Q: The target is a Pseudomonadota antibiotic biosynthesis monooxygenase: MPTTPTIARIWRGRTRRDIADAYEPYLRAEGIPPLEKTALGVQLLREDRDTETWFTTISYWADMQAMTAFTKGEPTKVHHLDRDAEFLIELPERIEIHRILVDRRGLR

The starting antibody Fv, numbered sequentially along each chain, is: VH: DVQLQESGPSLVKPSQTLSLTCSVTGDSKKIFLWSWIRKFPGNRLEYMGYVLFNGKTAYNPSLKSRISITRDTSKNQYYLDLNSVTTEDTATYYCANLKLDYWGQGTLVTVSA VL: DIVLTQSPATLSVTPGNSVSLSCRASQSISNNLHWYQQKSHESPRLLIKYATQSISGIPSRFSGSGSGTDFTLSINSVETEDFGMYFCQQSYSVPDTFGGGTKLEIK

In silico complex, binder last:
């Protein structure tokens, strides 16, 4: 039986709209692979608003123990990418950690 | 620390191309998004455009047919070319990072016959 | 283009007094307004980002307020080193634009 995730770890960052297309491939190349090695699943989401673009990375974990092995410290601490200070309007200070109550993705 | 330095001619004739270089020294790893800004006589500032580390550019629409911003990462330099200048292009030209918190010293370029 | 109108054009003040500089945008720009100081023969220096956010190394007597269309830079107890030009700049919409500036001078 595949392991069902119980924890979602959510990172959010935002850029100016005119820089977003340069950040997305950077985030895809540098931010996603470390998560893919250890998480049960990873999603990278993008929302374009009037003047800024929001990026959301969601990683899925079996439990808190599995996730804290990845974080190597405080689970809500953000590990910024090298260029995040140049790209992001502000550096996020905390990660959201949510217990998954319902997960019915891919209804097949 | 990071330092930005503009260089190029101080006098350009009308109809010619104004070409400037921005050199980055010091901790250059911190600057990889570069802008050009100019200040006209009378203290009016105009944002001209930028080039990113991957070569992507964005230009002020008022200049789009005349402006080119390029880079040479091996030299830690980036360049402004402004074609077909007139006396109204007389200004002090600055290079800066994208967020405009690091600026060069500025270089005055006069366009005169 | 978004027009930023700064007022007054010139502000004379005795050192030790406090002042406020105004920047008005031609449309709402949320908090996407930044303040710069430029002294004679120097490059602009960033004082305040995103309307209200402080910058490391900038004296605490500089503060910003406002959102939308009306923004204020406040200088509490002006010092002689503060005289010079002040500009606002918006990053809401391309192209970025600057206000016309306010000259702060000794009374």
């Amino acid at each position: 039986m595949p392991t069902t995730p119980t924890i979602a770890r959510i990172w959010r960052g935002r850029t100016r709209r005119d820089i977003a297309d340069a950040y997305e491939p950077y985030l895809r190349a540098e931010g996603i692979p470390p998560l893919e090695k250890t998480a049960l699943g990873v999603q990278l989401l993008r929302e374009d608003r009037d003047t800024e673009t929001w990026f959301t990375t969601i990683s899925y974990w079996a439990d808190m123990q599995a996730m804290t092995a990845f974080t190597k410290g405080e689970p809500t601490k953000v590990h910024h990418l090298d260029r995040d200070a140049e790209f992001l309007i502000e550096l996020p200070e905390r990660i959201e950690i949510h217990r998954i109550l319902v997960d019915r993705r891919g209804l097949r | 620390d990071v330092q930005l330095q503009e260089s190029g001619p101080s006098l350009v004739k009308p109809s010619q191309t104004l070409s400037l270089t921005c050199s980055v020294t010091g901790d250059s790893k911190k600057i990889f998004l570069w802008s050009w800004i100019r200040k006209f006589p009378g203290n009016r500032l105009e944002y001209m455009g930028y080039v990113l580390f991957n070569g992507k550019t964005a230009y002020n629409p008022s200049l789009k047919s005349r402006i080119s911003i390029t880079r040479d990462t091996s030299k830690n330099q980036y360049y402004l070319d402004l074609n077909s200048v007139t006396t109204e292009d007389t200004a002090t030209y600055y290079c800066a990072n994208l967020k405009l918190d690091y600026w060069g010293q500025g270089t005055l370029v006069t366009v005169s016959a | 283009d978004i027009v930023l109108t700064q007022s007054p054009a010139t502000l004379s003040v005795t050192p030790g007094n406090s002042v406020s500089l105004s920047c008005r945008a031609s449309q709402s720009i949320s908090n996407n307004l930044h303040w710069y100081q430029q002294k004679s023969h120097e490059s602009p220096r960033l004082l305040i980002k995103y309307a209200t956010q402080s910058i490391s190394g900038i004296p605490s007597r500089f503060s910003g307020s406002g959102s939308g269309t009306d923004f204020t830079l406040s200088i509490n107890s002006v010092e002689t080193e503060d005289f010079g030009m002040y500009f606002c700049q918006q990053s809401y919409s391309v192209p970025d634009t600057f206000g016309g500036g306010t000259k702060l001078e000794i009374k």

A: All structures and binding outcomes here are predictions, with no experiments behind them.

Q: Do VH F53Q and VL Y50W together weaken or strengthen the grip on the target?

A: They weaken it, in the prediction. VH F53 in CDR-H2 rests against target R83 and F87, and VL Y50 in CDR-L2 against target I89. The variant has no reliable pose, so its contacts are unknown and neither mutation can be blamed alone. The starting design remains the current lead.

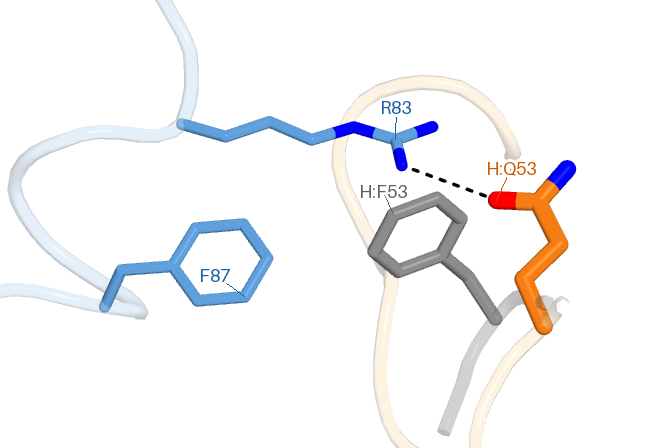
VH F53Q beside target R83 and F87, with the old side chain gray, the new one orange and target residues blue. Each close-up shows one of several predicted models, with close polar atoms joined by dashes; a bond that most other predictions lack is treated as absent in the text.

Q: Should VL V94L and D96T go into affinity maturation?

A: They are optional, as predicted binding hardly changes. In CDR-L3, L94 leans on target D18 as valine does, but neutral T96 gives up the salt bridge to target R16. The pose shifts: VH Y50 loses a hydrogen bond to target D18, while CDR-H1 finds new contacts with target R83 and F87. These changes may offset each other, and neither mutation is kept.

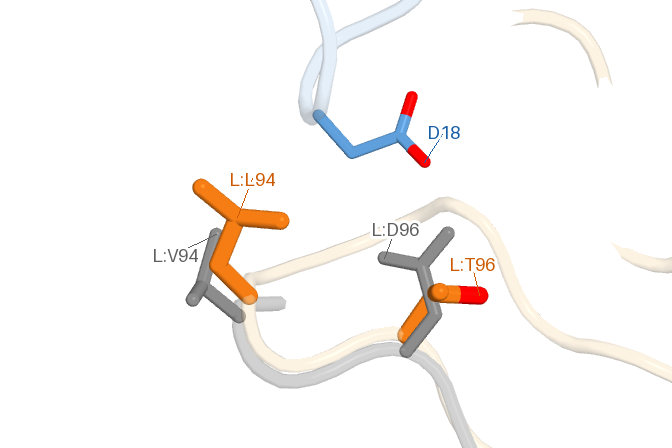
VL V94L and D96T near target D18, with the old binder overlaid on the new pose.

Q: Is binding gained or reduced with VH F32Y?

A: Neither; predicted binding is about level. This CDR-H1 ring stays against target E86 but leaves R83, while neighboring VH L33 picks up target F87. The added hydroxyl finds no evident partner, and the mutation is set aside.

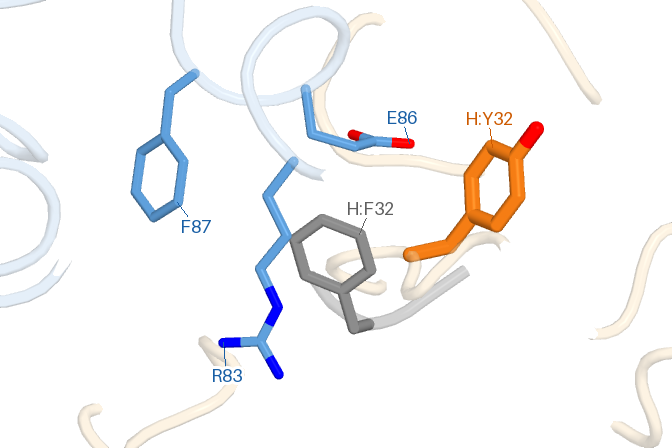
VH F32Y with target R83, E86 and F87.

Q: How is binding affected by VH F32E with F53Q?

A: Hardly at all, by prediction. E32 forms a salt bridge with target R83 and touches F87, whereas Q53 only grazes R83, and VH L98 leaves target I19. The new charge pair may compensate for the lost aromatic packing. Neither mutation is retained.

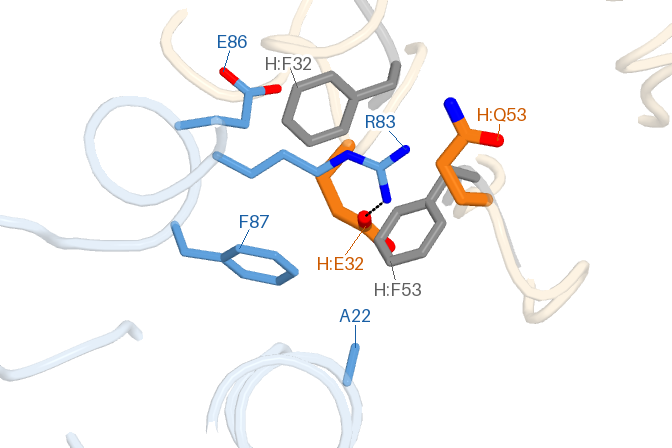
VH F32E and F53Q among target A22, R83, E86 and F87.

Q: Would VH L33F with VL Y92N be preferred over the current lead?

A: Yes, it is predicted to bind better. In CDR-H1, L33 simply lies against target E86; F33 also reaches F87 and hydrogen-bonds to E86 through its own backbone. In CDR-L3, N92 keeps tyrosine's contact with target T51. A broader ring against the target helix is a plausible cause, though neither mutation is isolated. Both enter the current lead.

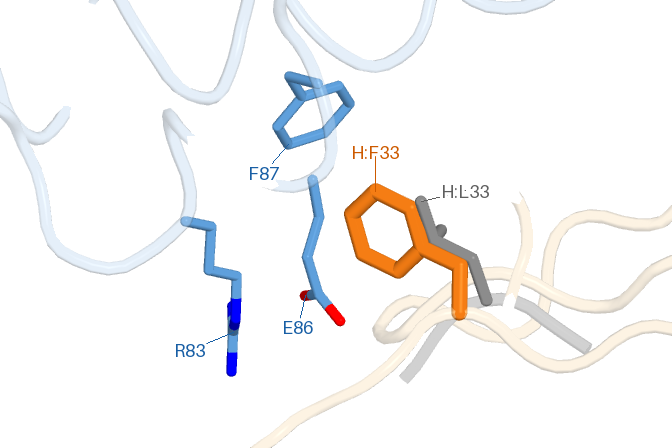
VH L33F against target R83, E86 and F87.

Q: Does VH I31K tighten or loosen the grip?

A: It tightens the predicted grip greatly and is carried forward. I31 in CDR-H1 only brushes target E86, while K31 lies against target D82. Lysine may suit this acidic neighborhood, although no salt bridge appears. Changes elsewhere may matter as much: VH F33 gains target R83, and in CDR-H3 both N97 and the backbone of L98 now hydrogen-bond to target E86, while L98 leaves target I19.

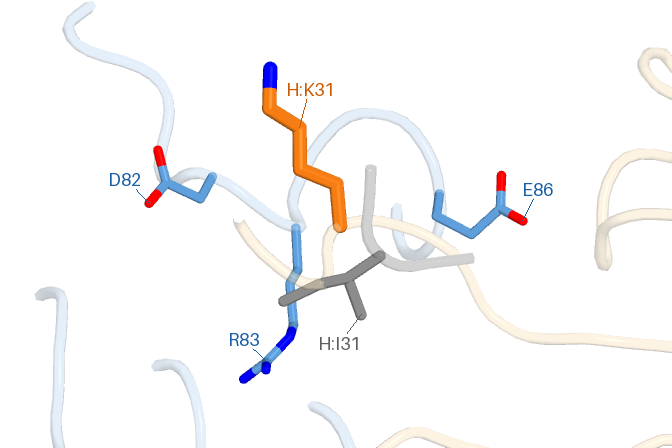
VH I31K with target D82, R83 and E86.

Q: Do VH K31E and VL Y50H belong in affinity maturation?

A: No, they are predicted to undermine binding. E31 trades target D82 for a salt bridge with R83, and VL H50 keeps touching target I89 while adding a hydrogen bond to its backbone. Those attractive contacts do not explain the decline. VH L98 loses its packing on target E86, and an acid near target D82 may be unwelcome, but the two mutations cannot be separated.

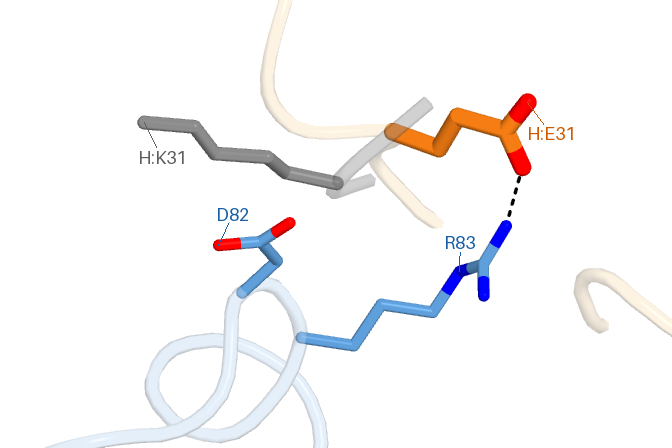
VH K31E beside target D82 and R83.

Q: Is binding gained or reduced with VH F53I?

A: Sharply reduced, in the prediction. In the current lead, F53 spans target Y26, R83 and F87, while isoleucine retains only R83. Hydrophobicity alone seems insufficient: a flat ring probably reaches the target's aromatic residues where a short, branched chain cannot. The earlier tolerance of Q53 comes with VH E32 covering target R83 and F87.

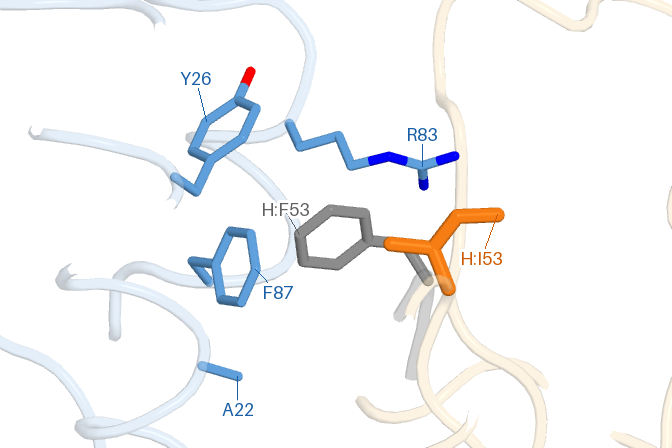
VH F53I with target A22, Y26, R83 and F87.

Q: How do VH Y50F and K99N affect binding?

A: Very negatively, by prediction. Y50 in CDR-H2 hydrogen-bonds to target D18, including its backbone, and rests on I19. K99 in CDR-H3 lies along target E86 and hydrogen-bonds to the backbone of A85 and L88. Phenylalanine lacks the hydroxyl, and asparagine lacks lysine's reach and charge, so both anchors may suffer. No dependable pose emerges to check this.

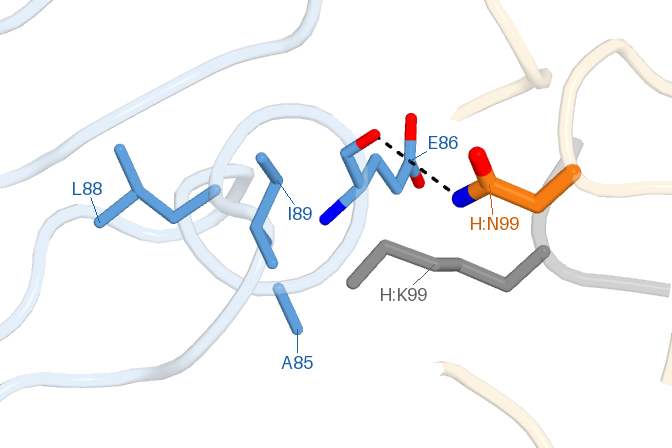
VH K99N near target A85, E86, L88 and I89.

Q: Would VH Y50F alone be preferred over the current lead?

A: No, the current lead is predicted to bind better. The ring still rests on target I19, but the hydrogen bonds to D18 vanish, and VH L98 stops packing against target E86. This points to a useful hydroxyl. The steeper fall in the previous trial suggests that VH K99N adds damage of its own.

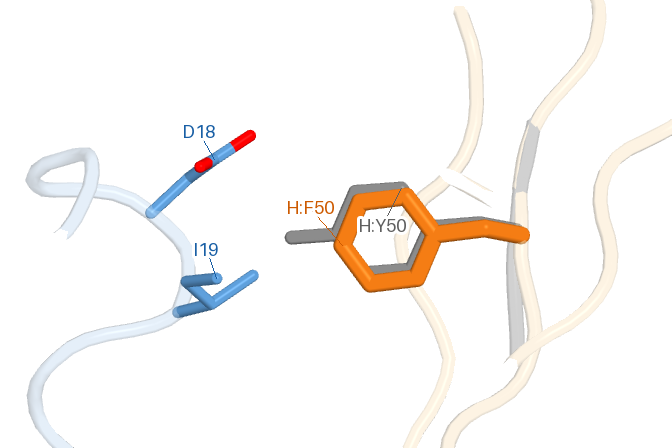
VH Y50F beside target D18 and I19.

Q: Do VH L52M and N97Y weaken or strengthen the grip?

A: They weaken it severely, as modelled. L52 in CDR-H2 makes a hydrophobic contact with target I19, and N97 hydrogen-bonds to target E86. Methionine changes the shape of that fit, and tyrosine may crowd a small polar site. Without a trustworthy pose, the cause stays open.

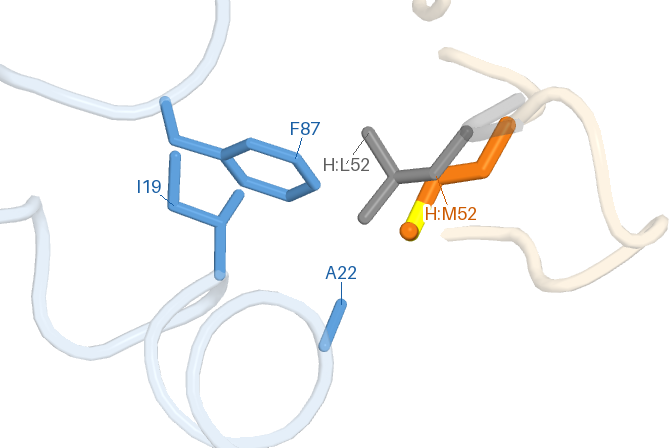
VH L52M with target I19, A22 and F87.

Q: Should VH L52V go into affinity maturation?

A: No, it lowers predicted binding. Valine loses target I19 and only skims A22, so it seems too short for the job. VH L98 regains contact with target I19, apparently without making up the difference.

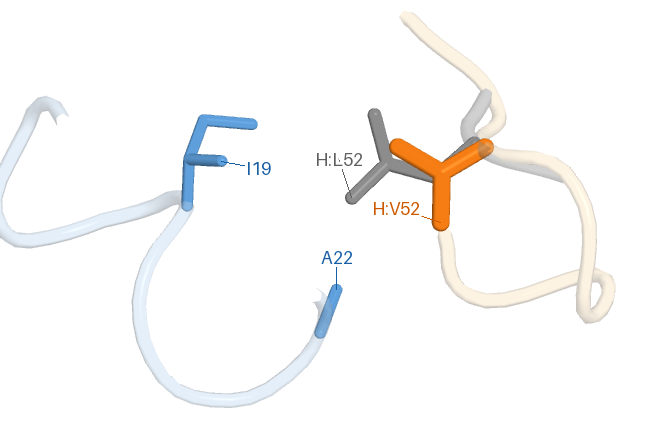
VH L52V near target I19 and A22.

Q: Is binding gained or reduced with VH Y50L and F53Y?

A: Reduced, in the prediction. L50 makes no stable target contact, abandoning both D18 and I19, although VH L98 picks up I19. Y53 preserves the contacts with target Y26, R83 and F87. Position 50 is the likelier culprit, consistent with VH Y50F, but Y53 is untested alone.

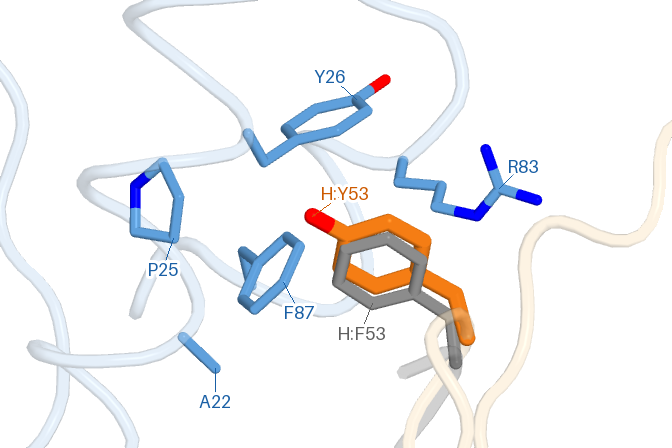
VH F53Y among target A22, P25, Y26, R83 and F87.

Q: What do VH L52T and F53L do to binding?

A: They cut predicted binding heavily, and no convincing pose remains. Threonine puts a shorter, polar group where L52 meets target I19, and leucine removes the ring facing target Y26 and F87. Both echo the separate losses with VH L52V and F53I, though their shares here are unknown.

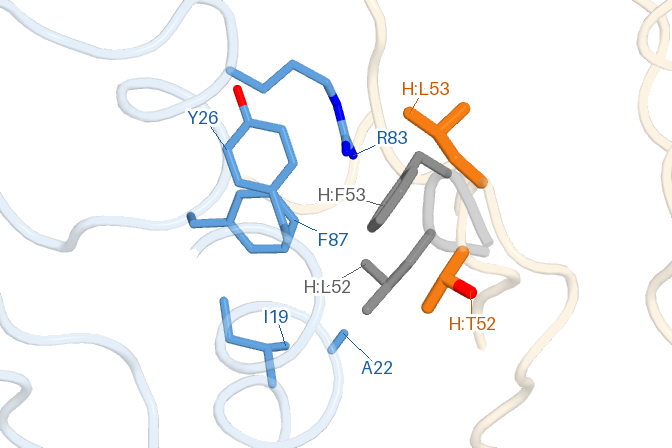
VH L52T and F53L with target I19, A22, Y26, R83 and F87.

Q: Would VH F32Y with L98F be preferred over the current lead?

A: Yes, predicted binding improves, and both are carried forward. Y32 touches target E86 just as phenylalanine does. F98 keeps leucine's packing and backbone hydrogen bond with E86, and extends to target R16 and I19. Its larger ring seems to bridge patches that leucine struggles to hold together. Since F32Y alone is neutral in an earlier background, L98F is the likelier contributor, though it is never isolated.

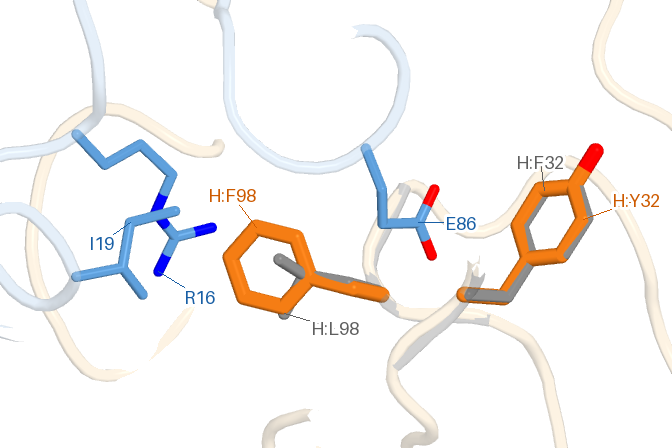
VH L98F and F32Y with target R16, I19 and E86.

Q: Do VH K31W and Y50R tighten or loosen the grip?

A: They loosen it drastically, by prediction, leaving no credible pose. Tryptophan replaces the flexible, positive side chain beside target D82 with a bulky ring. Arginine could in principle pair with target D18, but may not reproduce tyrosine's combination of a well-placed hydroxyl and a ring on I19. Either mutation could be responsible.

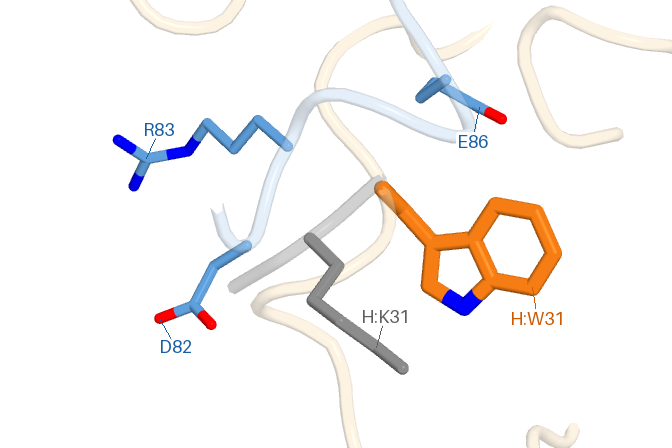
VH K31W near target D82, R83 and E86, with the variant overlaid on the earlier design's pose.

Q: Should VH F33R and VL Y50P go into affinity maturation?

A: No, they are predicted to undermine binding badly. VH F33 nestles against target R83, E86 and F87, and arginine would bring like charge near R83, even if E86 attracts it. Proline removes the VL ring resting on target I89 and may distort CDR-L2. These remain guesses, since the variant has no reliable pose.

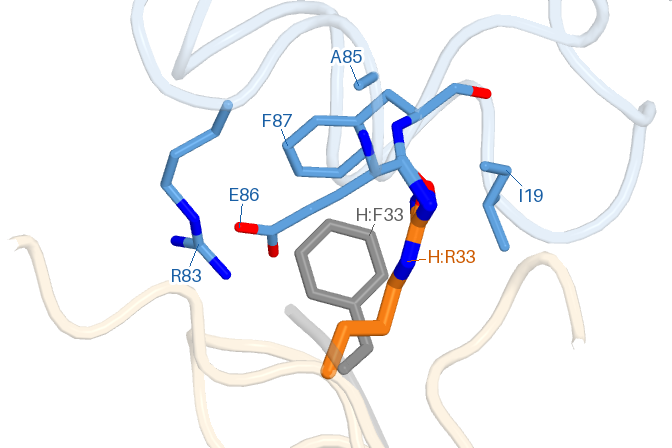
VH F33R with target I19, R83, A85, E86 and F87.

Q: Which design comes out best overall?

A: The one carrying VH I31K, F32Y, L33F and L98F with VL Y92N. It has a confidently modelled interface and is predicted to bind far better than the start: VH: DVQLQESGPSLVKPSQTLSLTCSVTGDSKKKYFWSWIRKFPGNRLEYMGYVLFNGKTAYNPSLKSRISITRDTSKNQYYLDLNSVTTEDTATYYCANFKLDYWGQGTLVTVSA VL: DIVLTQSPATLSVTPGNSVSLSCRASQSISNNLHWYQQKSHESPRLLIKYATQSISGIPSRFSGSGSGTDFTLSINSVETEDFGMYFCQQSNSVPDTFGGGTKLEIK

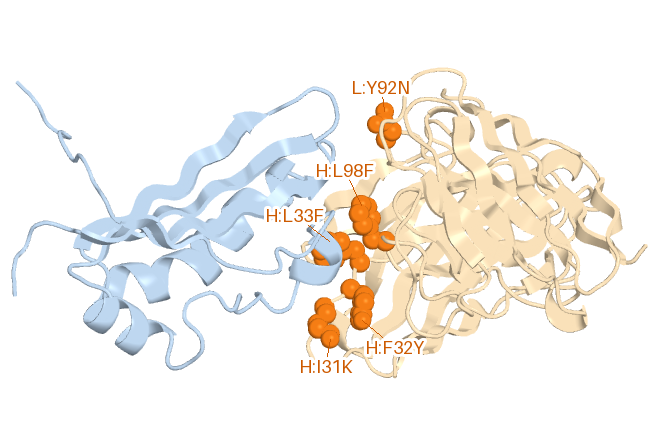
The final complex, with the target pale blue, the binder pale orange and side chains that differ from the start as orange spheres.

Q: What does this target want from a binder?

A: The predictions favor surrounding target E86 and its neighbors while holding the D18–I19 loop. Around E86, they favor a small hydrogen-bonding residue at VH 97 and a long lysine at VH 99 that reaches the backbone of target A85 and L88. Lysine at VH 31, beside target D82, gives the clearest gain from a single mutation.

Aromatic rings are favored at VH 33 and 53, covering target R83 and F87, with VH 53 also reaching Y26. Another at VH 98 links target R16, I19 and E86, though the evidence for 33 and 98 comes from paired mutations. The D18–I19 loop prefers tyrosine at VH 50, hydroxyl included, and leucine at VH 52. VL Y50 stays on target I89, and every variant replacing it fares worse, always alongside another mutation. VH 32 and VL 92, 94 and 96 appear more accommodating.

The predictions argue against removing the hydroxyl at VH 50, shortening VH 52 or putting an aliphatic side chain at VH 53. They also discourage judging a mutation by a new salt bridge alone, since neither acid paired with target R83 comes with better predicted binding.